Biochemist: The target is an N4 Gp49/Sf6 Gp66 family protein, paired with a 93-residue minibinder.

Target sequence: MKLPAEFKPNTEIQEMMEELGCTGKRVKPQDIVDRIEEIDFQTVTLAGNKFMYCGIKMKGGFVVVGKPATCIDPENWRDQIGRQVSFNNTFEEIYKLEAYRKMSA

Starting binder: SNSEERRAMIRELVLLVMELIEETGGDPEEFEELLMQSPEYQDPEMREYIVENAWEIFLQLMVGMPDGTMEMIEEIFRVKNRFLQQVLQEQQQ

Predicted complex (target, then binder):
């Protein structure tokens, strides 16, 4: 599965942060994106509403699933927004795990 | 030239985020409020860079601070997601 374009590392931002003195420990998007093996989406209908889940498999086989994307009003549902929101929710969970690993080491 | 302009925009963006963190003490809702009121956000070209990148920069800087917590990460993502949803809804109209 291909990563959506918005998940590609932006090296220009990282280079500029370093130039401006931001050289301490931090969680870079590359720390997570480089370790993603698979991204998967599934939309289900529960109680009449759509919920889109995003599952991300990390290197080594560890799988994370965050909160689903949904809409209060079903007429506002858009698949592209659902994919973006559900991915962001799962990425948040991975970000918390990477923050623990990097900052507690 | 285009790459030089892009780099200058990215420099301005990073400096803006650093300034707003200092002014707000890193509170995500105050950061969002000041960001949206900033002269930089009123410039359409810089606004595009802000929407695409500002929250990532904010998050990277805040997680590295001594008082970083899982609750802070969750709050940053909550405010970021709300902000981006509002921007996306405006673009669809």
């Amino acid at each position: 599965m291909k990563l959506p374009a918005e998940f590609k590392p932006n090296t220009e931002i990282q280079e500029m942060m370093e130039e401006l003195g931001c050289t301490g420990k931090r969680v870079k998007p590359q720390d997570i994106v480089d370790r993603i093996e698979e991204i998967d989406f599934q939309t289900v209908t529960l109680a009449g509403n759509k919920f889109m889940y995003c599952g991300i498999k990390m290197k080594g086989g560890f799988v994370v699933v965050g909160k689903p994307a949904t809409c209060i009003d079903p007429e506002n549902w858009r698949d592209q927004i659902g994919r973006q929101v559900s991915f962001n929710n799962t990425f948040e969970e991975i970000y918390k795990l990477e923050a623990y690993r990097k900052m507690s080491a | 030239s285009n790459s030089e302009e892009r780099r200058a925009m990215i420099r301005e963006l990073v400096l803006l985020v650093m300034e707003l963190i200092e002014e707000t003490g890193g509170d995500p809702e105050e950061f969002e409020e000041l960001l949206m009121q900033s002269p930089e956000y009123q410039d359409p070209e810089m606004r595009e860079y802000i929407v695409e990148n500002a929250w990532e920069i904010f998050l990277q800087l805040m997680v590295g601070m001594p008082d970083g917590t899982m609750e802070m990460i969750e709050e940053i993502f909550r405010v970021k997601n709300r902000f981006l949803q509002q921007v996306l809804q405006e673009q669809q109209q």

Where do they meet?

Structural biologist: On a mostly helical site. Binder helices 1 and 3 cover a hydrophobic patch of target I13, M16, M17, L20 and C22, flanked by acidic E12 and E19. Helices 3 and 4 meet target E92, Y95 and K96. All structures and binding outcomes here are computed rather than measured.

Biochemist: Call the best design so far the parent sequence. In the first round, does E33R/E74D give better affinity than the start?

Structural biologist: Yes, better predicted affinity, so it becomes the parent sequence. Binder position 33, in helix 2, has no stable target contact either way. In helix 4, the shorter D74 keeps the salt bridge to target K96, while binder K80 gains a salt bridge and N81 a hydrogen bond to target E92. Those may explain the gain, but neither substitution can be credited alone.

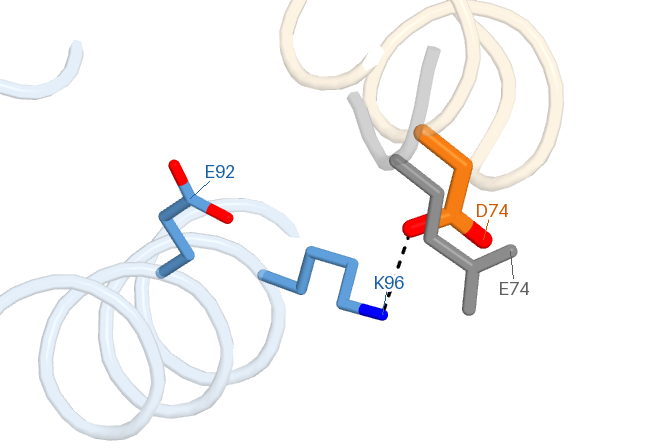
E74D near target E92 and K96, with the old side chain gray, the new one orange and target residues blue. The close-ups each come from a single predicted structure, whose polar contacts are dashed; the discussion ignores those that don't recur across predictions.

Biochemist: Is L13F neutral for binding?

Structural biologist: Yes, it is predicted to be neutral, and the parent sequence stays. Binder L13, in helix 1, only grazes target I13. The larger phenylalanine rests against it, as does binder Y49, but other contacts disappear, including binder V14 with target M17. Gains and losses may cancel.

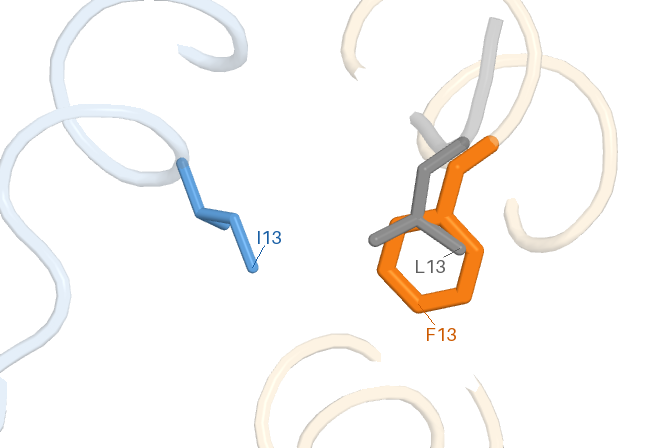
L13F beside target I13.

Biochemist: Does L13V leave affinity intact?

Structural biologist: Yes, modelled affinity is intact, though the substitution is not kept. The smaller valine makes no lasting target contact, and binder N53 gains a hydrogen bond to target N10. Leucine's light touch on target I13 apparently contributes little.

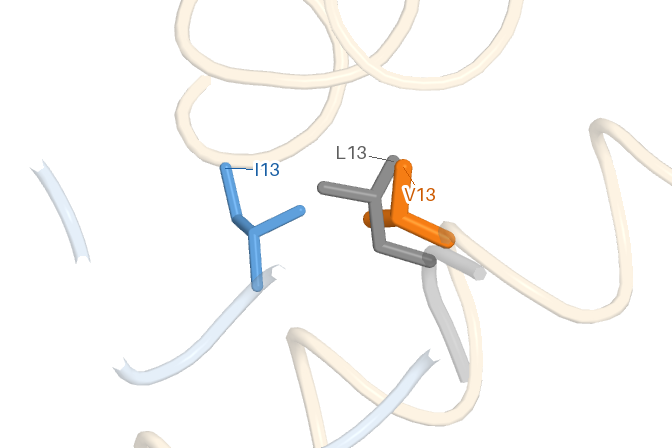
L13V beside target I13.

Biochemist: Which direction does binding move with L13R?

Structural biologist: Downward in the prediction, so L13 stays. Arginine finds no stable partner, and binder R11 loses contact with target L20. Valine also lacks a partner without penalty, so the cost may come from placing a charge where nonpolar side chains are tolerated.

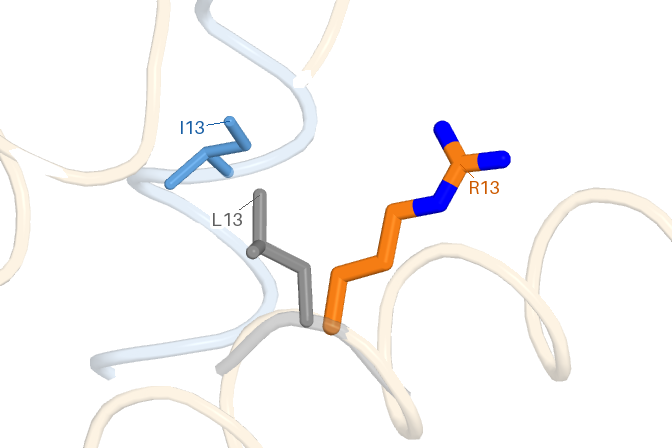
L13R beside target I13.

Biochemist: Is binding enhanced by I73L/D74E/L88A?

Structural biologist: Yes, predicted binding is enhanced, and this is the new parent sequence. All three lie in helix 4. L73 still touches target K96, the restored E74 keeps the salt bridge to it, and position 88 stays off the interface. Binder F77 gains contact with target K96, binder V63 with target Y95, and binder K80 hydrogen-bonds to target N88. The helix may sit more snugly, though no single substitution is isolated.

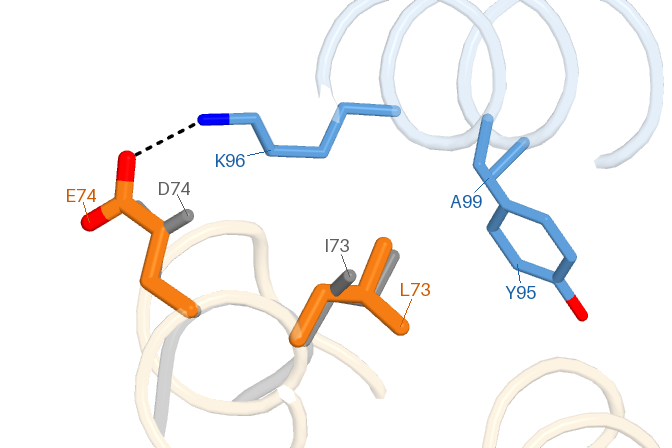
I73L/D74E with target Y95, K96 and A99.

Biochemist: What verdict would you give E56N/F77I?

Structural biologist: Unfavourable; computed binding goes down. In helix 3, binder E56 hydrogen-bonds to target Q14 and touches target P29, and the shorter asparagine does neither. Binder F77 spans target E92, Y95 and K96, whereas isoleucine reaches only K96. Either loss of reach could be responsible.

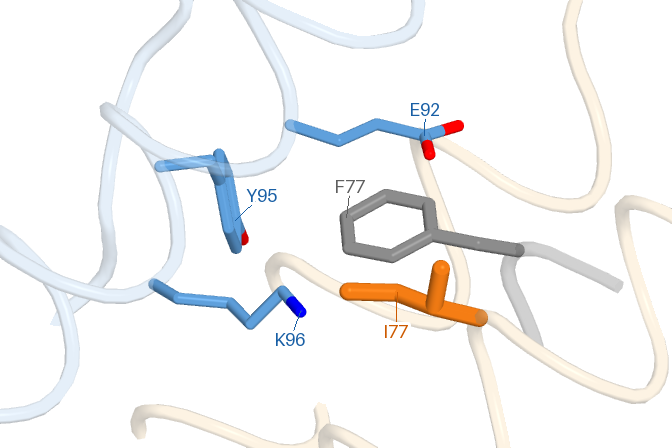
F77I with target E92, Y95 and K96.

Biochemist: Does L61M/L73P/E74T give better affinity than the parent sequence?

Structural biologist: No, far poorer predicted affinity. In helix 3, M61 retains leucine's contacts with target M17 and C22. But P73 loses touch with target K96, and T74 replaces the salt bridge to that lysine with a hydrogen bond. Proline also tends to disrupt helices, which makes it a suspect, though its effect cannot be separated here.

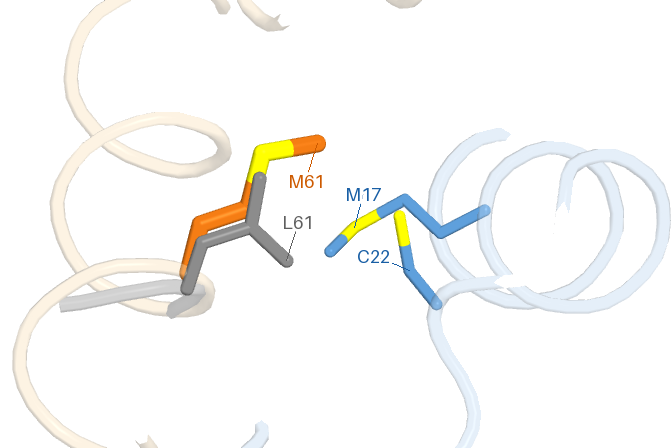
L61M with target M17 and C22.

Biochemist: Is Q60F a neutral change?

Structural biologist: No, it is predicted to be highly detrimental. Binder Q60, in helix 3, hydrogen-bonds to target Q14 and R26 while lying against M17. Phenylalanine touches all of these plus target C22, but only its backbone can hydrogen-bond, which it does to R26. Extra nonpolar contact seems a poor exchange for glutamine's amide.

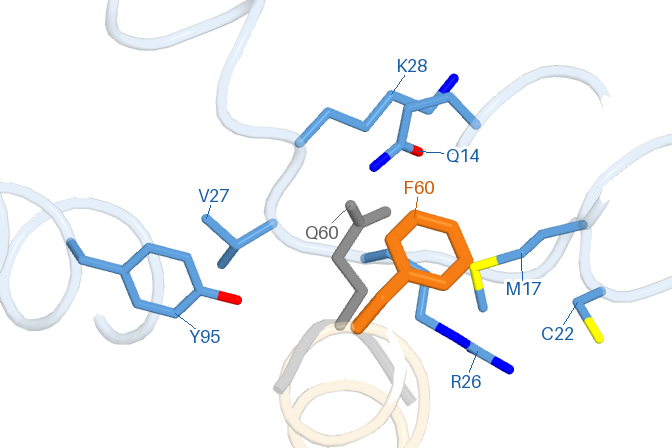
Q60F among target Q14, M17, C22 and R26.

Biochemist: Does L59F/M70L/K80N leave affinity intact?

Structural biologist: No, expected affinity drops sharply. In the parent sequence, L59 in helix 3 meets target Y95. In helix 4, M70 meets target K96, and K80 hydrogen-bonds to target N88 and pairs with the charge of target E92. The variant cannot be placed reliably, so its contacts are unknown. Added bulk at 59 and lost charge at 80 are only possible causes.

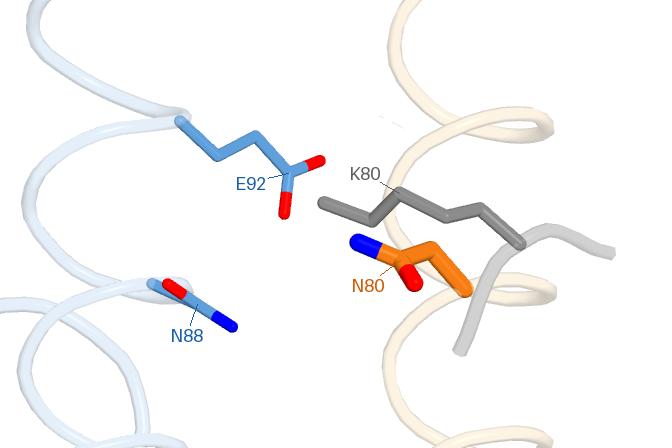
K80N with target N88 and E92.

Biochemist: Which way does binding move with R6W/R11Y/E56D?

Structural biologist: Downward, as modelled. In helix 1, W6 still touches target E12, and Y11 target M16 and L20, but the arginines' salt bridges to target E12 and E19 vanish. The shorter D56 loses target Q14 and P29, and binder K80 loses its polar links too. Aromatic rings probably suit this acidic rim poorly, but the blame may be shared.

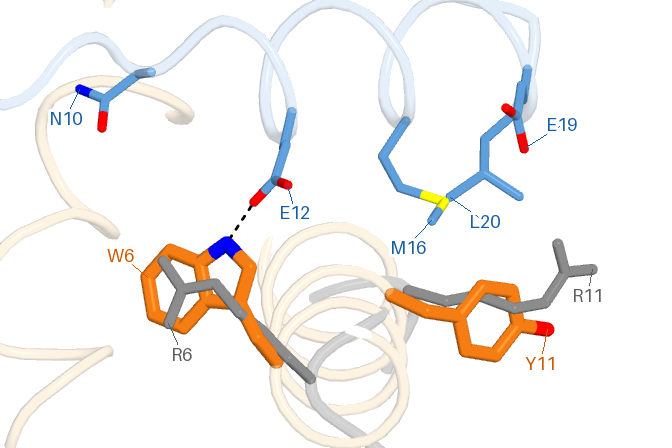
R6W/R11Y with target E12, M16, E19 and L20.

Biochemist: Is binding enhanced by I57F?

Structural biologist: No, it is predicted to be greatly diminished. Both side chains reach from helix 3 to target I13 and M17, so the contacts do not explain the drop. Perhaps the ring fits badly in a space that suits isoleucine.

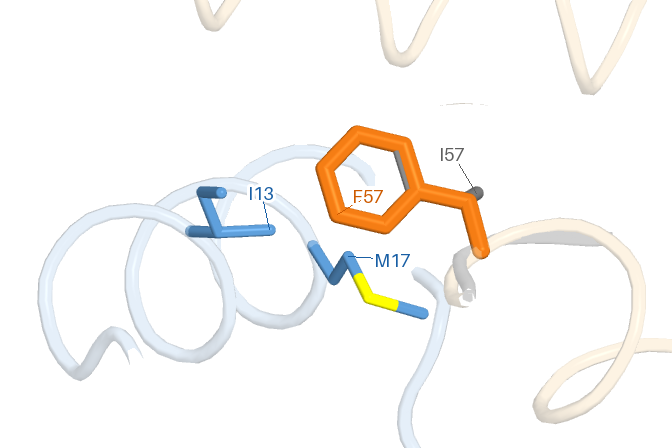
I57F with target I13 and M17.

Biochemist: What is your verdict on R7Q?

Structural biologist: Strongly unfavourable; predicted binding falls a long way. Binder R7, in helix 1, lies along target M16 and forms a salt bridge with target E19. Neutral glutamine touches target E15 instead, the binder shifts position, and its R6 no longer rests against target E12. That suggests R7's length and charge help anchor the binder.

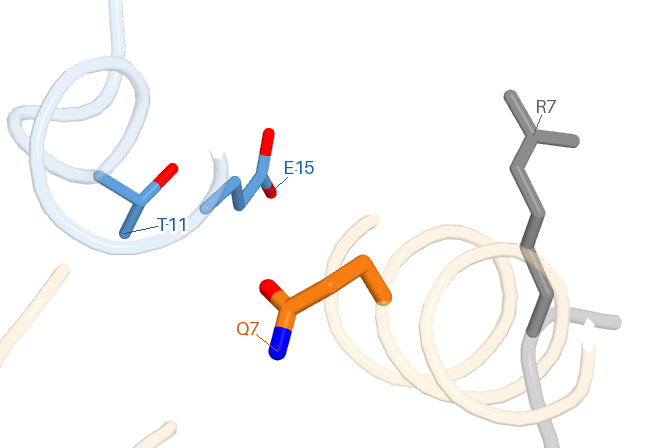
R7Q with target T11 and E15, the old binder overlaid on the new pose.

Biochemist: Does E56W/V63E/M70R improve on the parent sequence's affinity?

Structural biologist: No, computed affinity is much poorer. Binder W56 gives up the hydrogen bond to target Q14 and spreads over target F7, P29, F91 and Y95. Also in helix 3, E63 loses valine's contact with target M103 but hydrogen-bonds to target Y95 and the V27 backbone. Binder R70 loses target K96, possibly through charge repulsion. Burying new charge may outweigh the added contacts, though the culprit is unresolved.

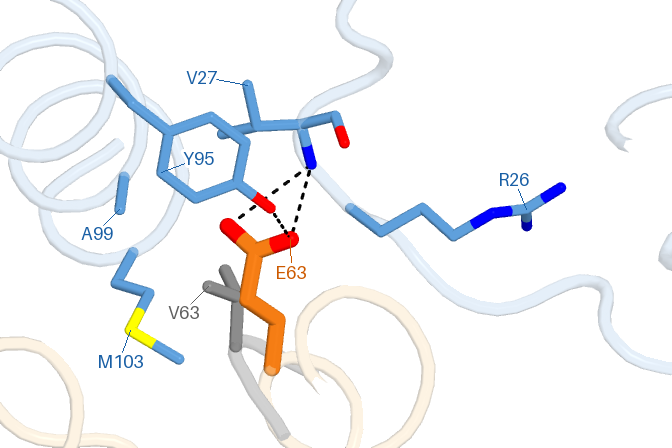
V63E with target R26, V27, Y95 and M103.

Biochemist: Is L59A neutral as far as binding goes?

Structural biologist: No, it is predicted to be beneficial, and it joins the parent sequence. Alanine still touches target Y95. Binder Q60 gains a backbone hydrogen bond with that tyrosine, and binder M70 reaches target A99 and Y100. Binder E56 loses its hydrogen bond to target Q14, and binder V63 its contact with Y95. The smaller side chain plausibly lets neighbouring surfaces settle together.

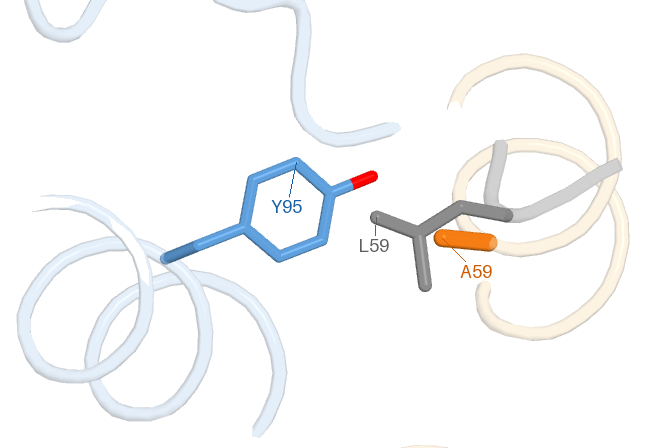
L59A beside target Y95.

Biochemist: Does I10A/E56D/L73I leave affinity intact?

Structural biologist: No, modelled affinity drops. In helix 1, A10 keeps target E12 and I13 but loses isoleucine's contact with M16. Binder D56 loses target P29, and I73 only brushes target Y95 and K96, where leucine sits firmly. Each substitution thins the interface, so any could contribute.

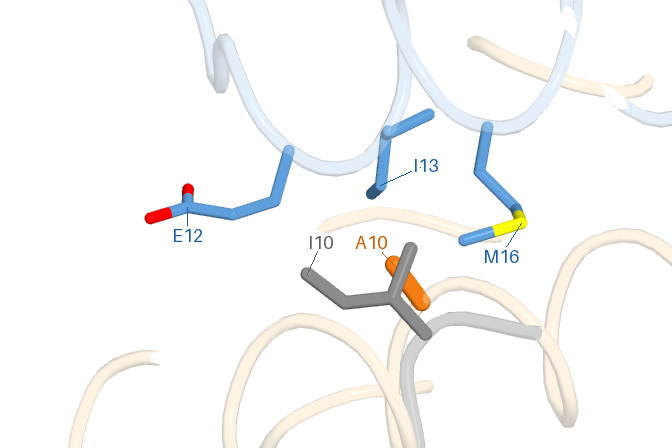
I10A with target E12, I13 and M16.

Biochemist: Which direction does binding take with E40L/A59L/V87A?

Structural biologist: Downward, by prediction. Binder positions 40, in a loop, and 87, in helix 4, have no stable target contact before or after. Leucine 59 still meets target Y95, but the changes seen with alanine reverse: binder Q60 loses its backbone bond with Y95, and binder M70 loses target A99 and Y100. Given the L59A round, A59L is the likely cause.

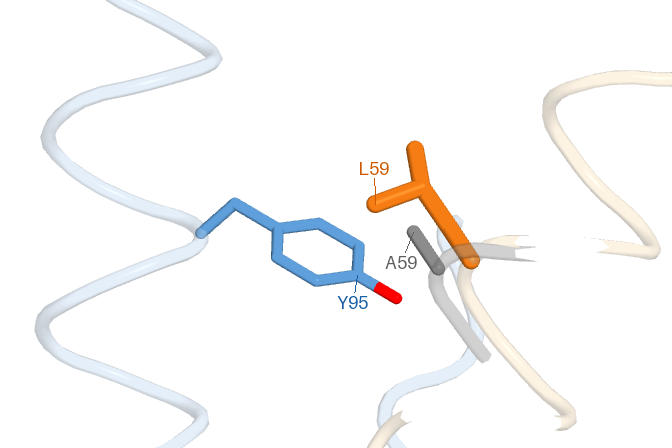
A59L beside target Y95.

Biochemist: Is binding enhanced by L61A/F77W?

Structural biologist: No, predicted binding is severely diminished. In the parent sequence, L61 covers target M17 and C22, and F77 covers target E92, Y95 and K96. No trustworthy arrangement emerges for the variant. Alanine might leave a cavity and tryptophan might crowd its neighbours, but there are no reliable contacts to check either idea.

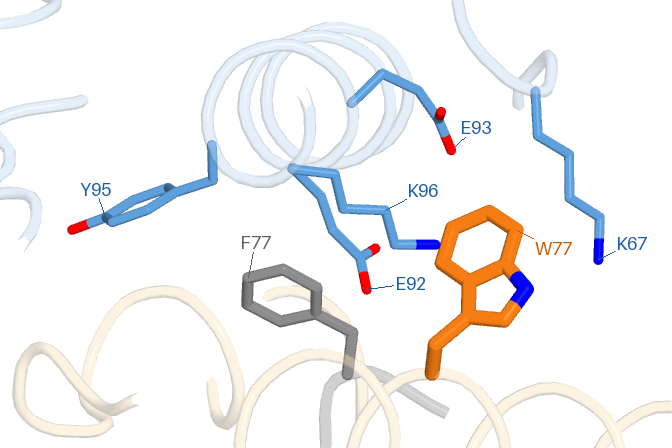
F77W with target E92, Y95 and K96.

Biochemist: Which design comes out best overall?

Structural biologist: The parent sequence from the L59A round, which is predicted to bind far better than the start, with a confidently modelled interface. It carries E33R/L59A/I73L/L88A, position 74 having returned to glutamate.

Final binder: SNSEERRAMIRELVLLVMELIEETGGDPEEFERLLMQSPEYQDPEMREYIVENAWEIFAQLMVGMPDGTMEMLEEIFRVKNRFLQQVAQEQQQ

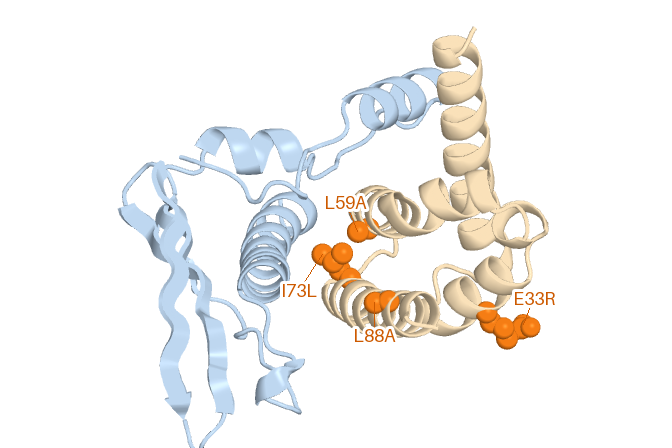
The final complex, with the target pale blue, the binder pale orange and side chains that differ from the start as orange spheres.

Biochemist: So what does this target want from a binder?

Structural biologist: The predictions favour aliphatic side chains, binder I10, V14, I57 and L61, over the target's hydrophobic patch, bordered by arginines at 6, 7 and 11 that pair with target E12 and E19. Single substitutions give the clearest support for keeping binder R7, I57 and the hydrogen-bonding Q60, and for a small alanine at 59 against target Y95.

Combined substitutions more tentatively favour binder E56 against target P29, binder M70, L73 and F77 around target Y95 and K96, an acidic residue at 74, and binder K80 opposite target E92. Binder position 13 accepts leucine, valine or phenylalanine.

The predictions argue against phenylalanine at binder positions 57 and 60, arginine at 13 and losing the charge at 7. With less certainty, they also discourage proline in helix 4, shorter side chains at 56 and new charges at 63 and 70. Across these rounds, fit and polar pairing appear to matter more than simply adding contacts.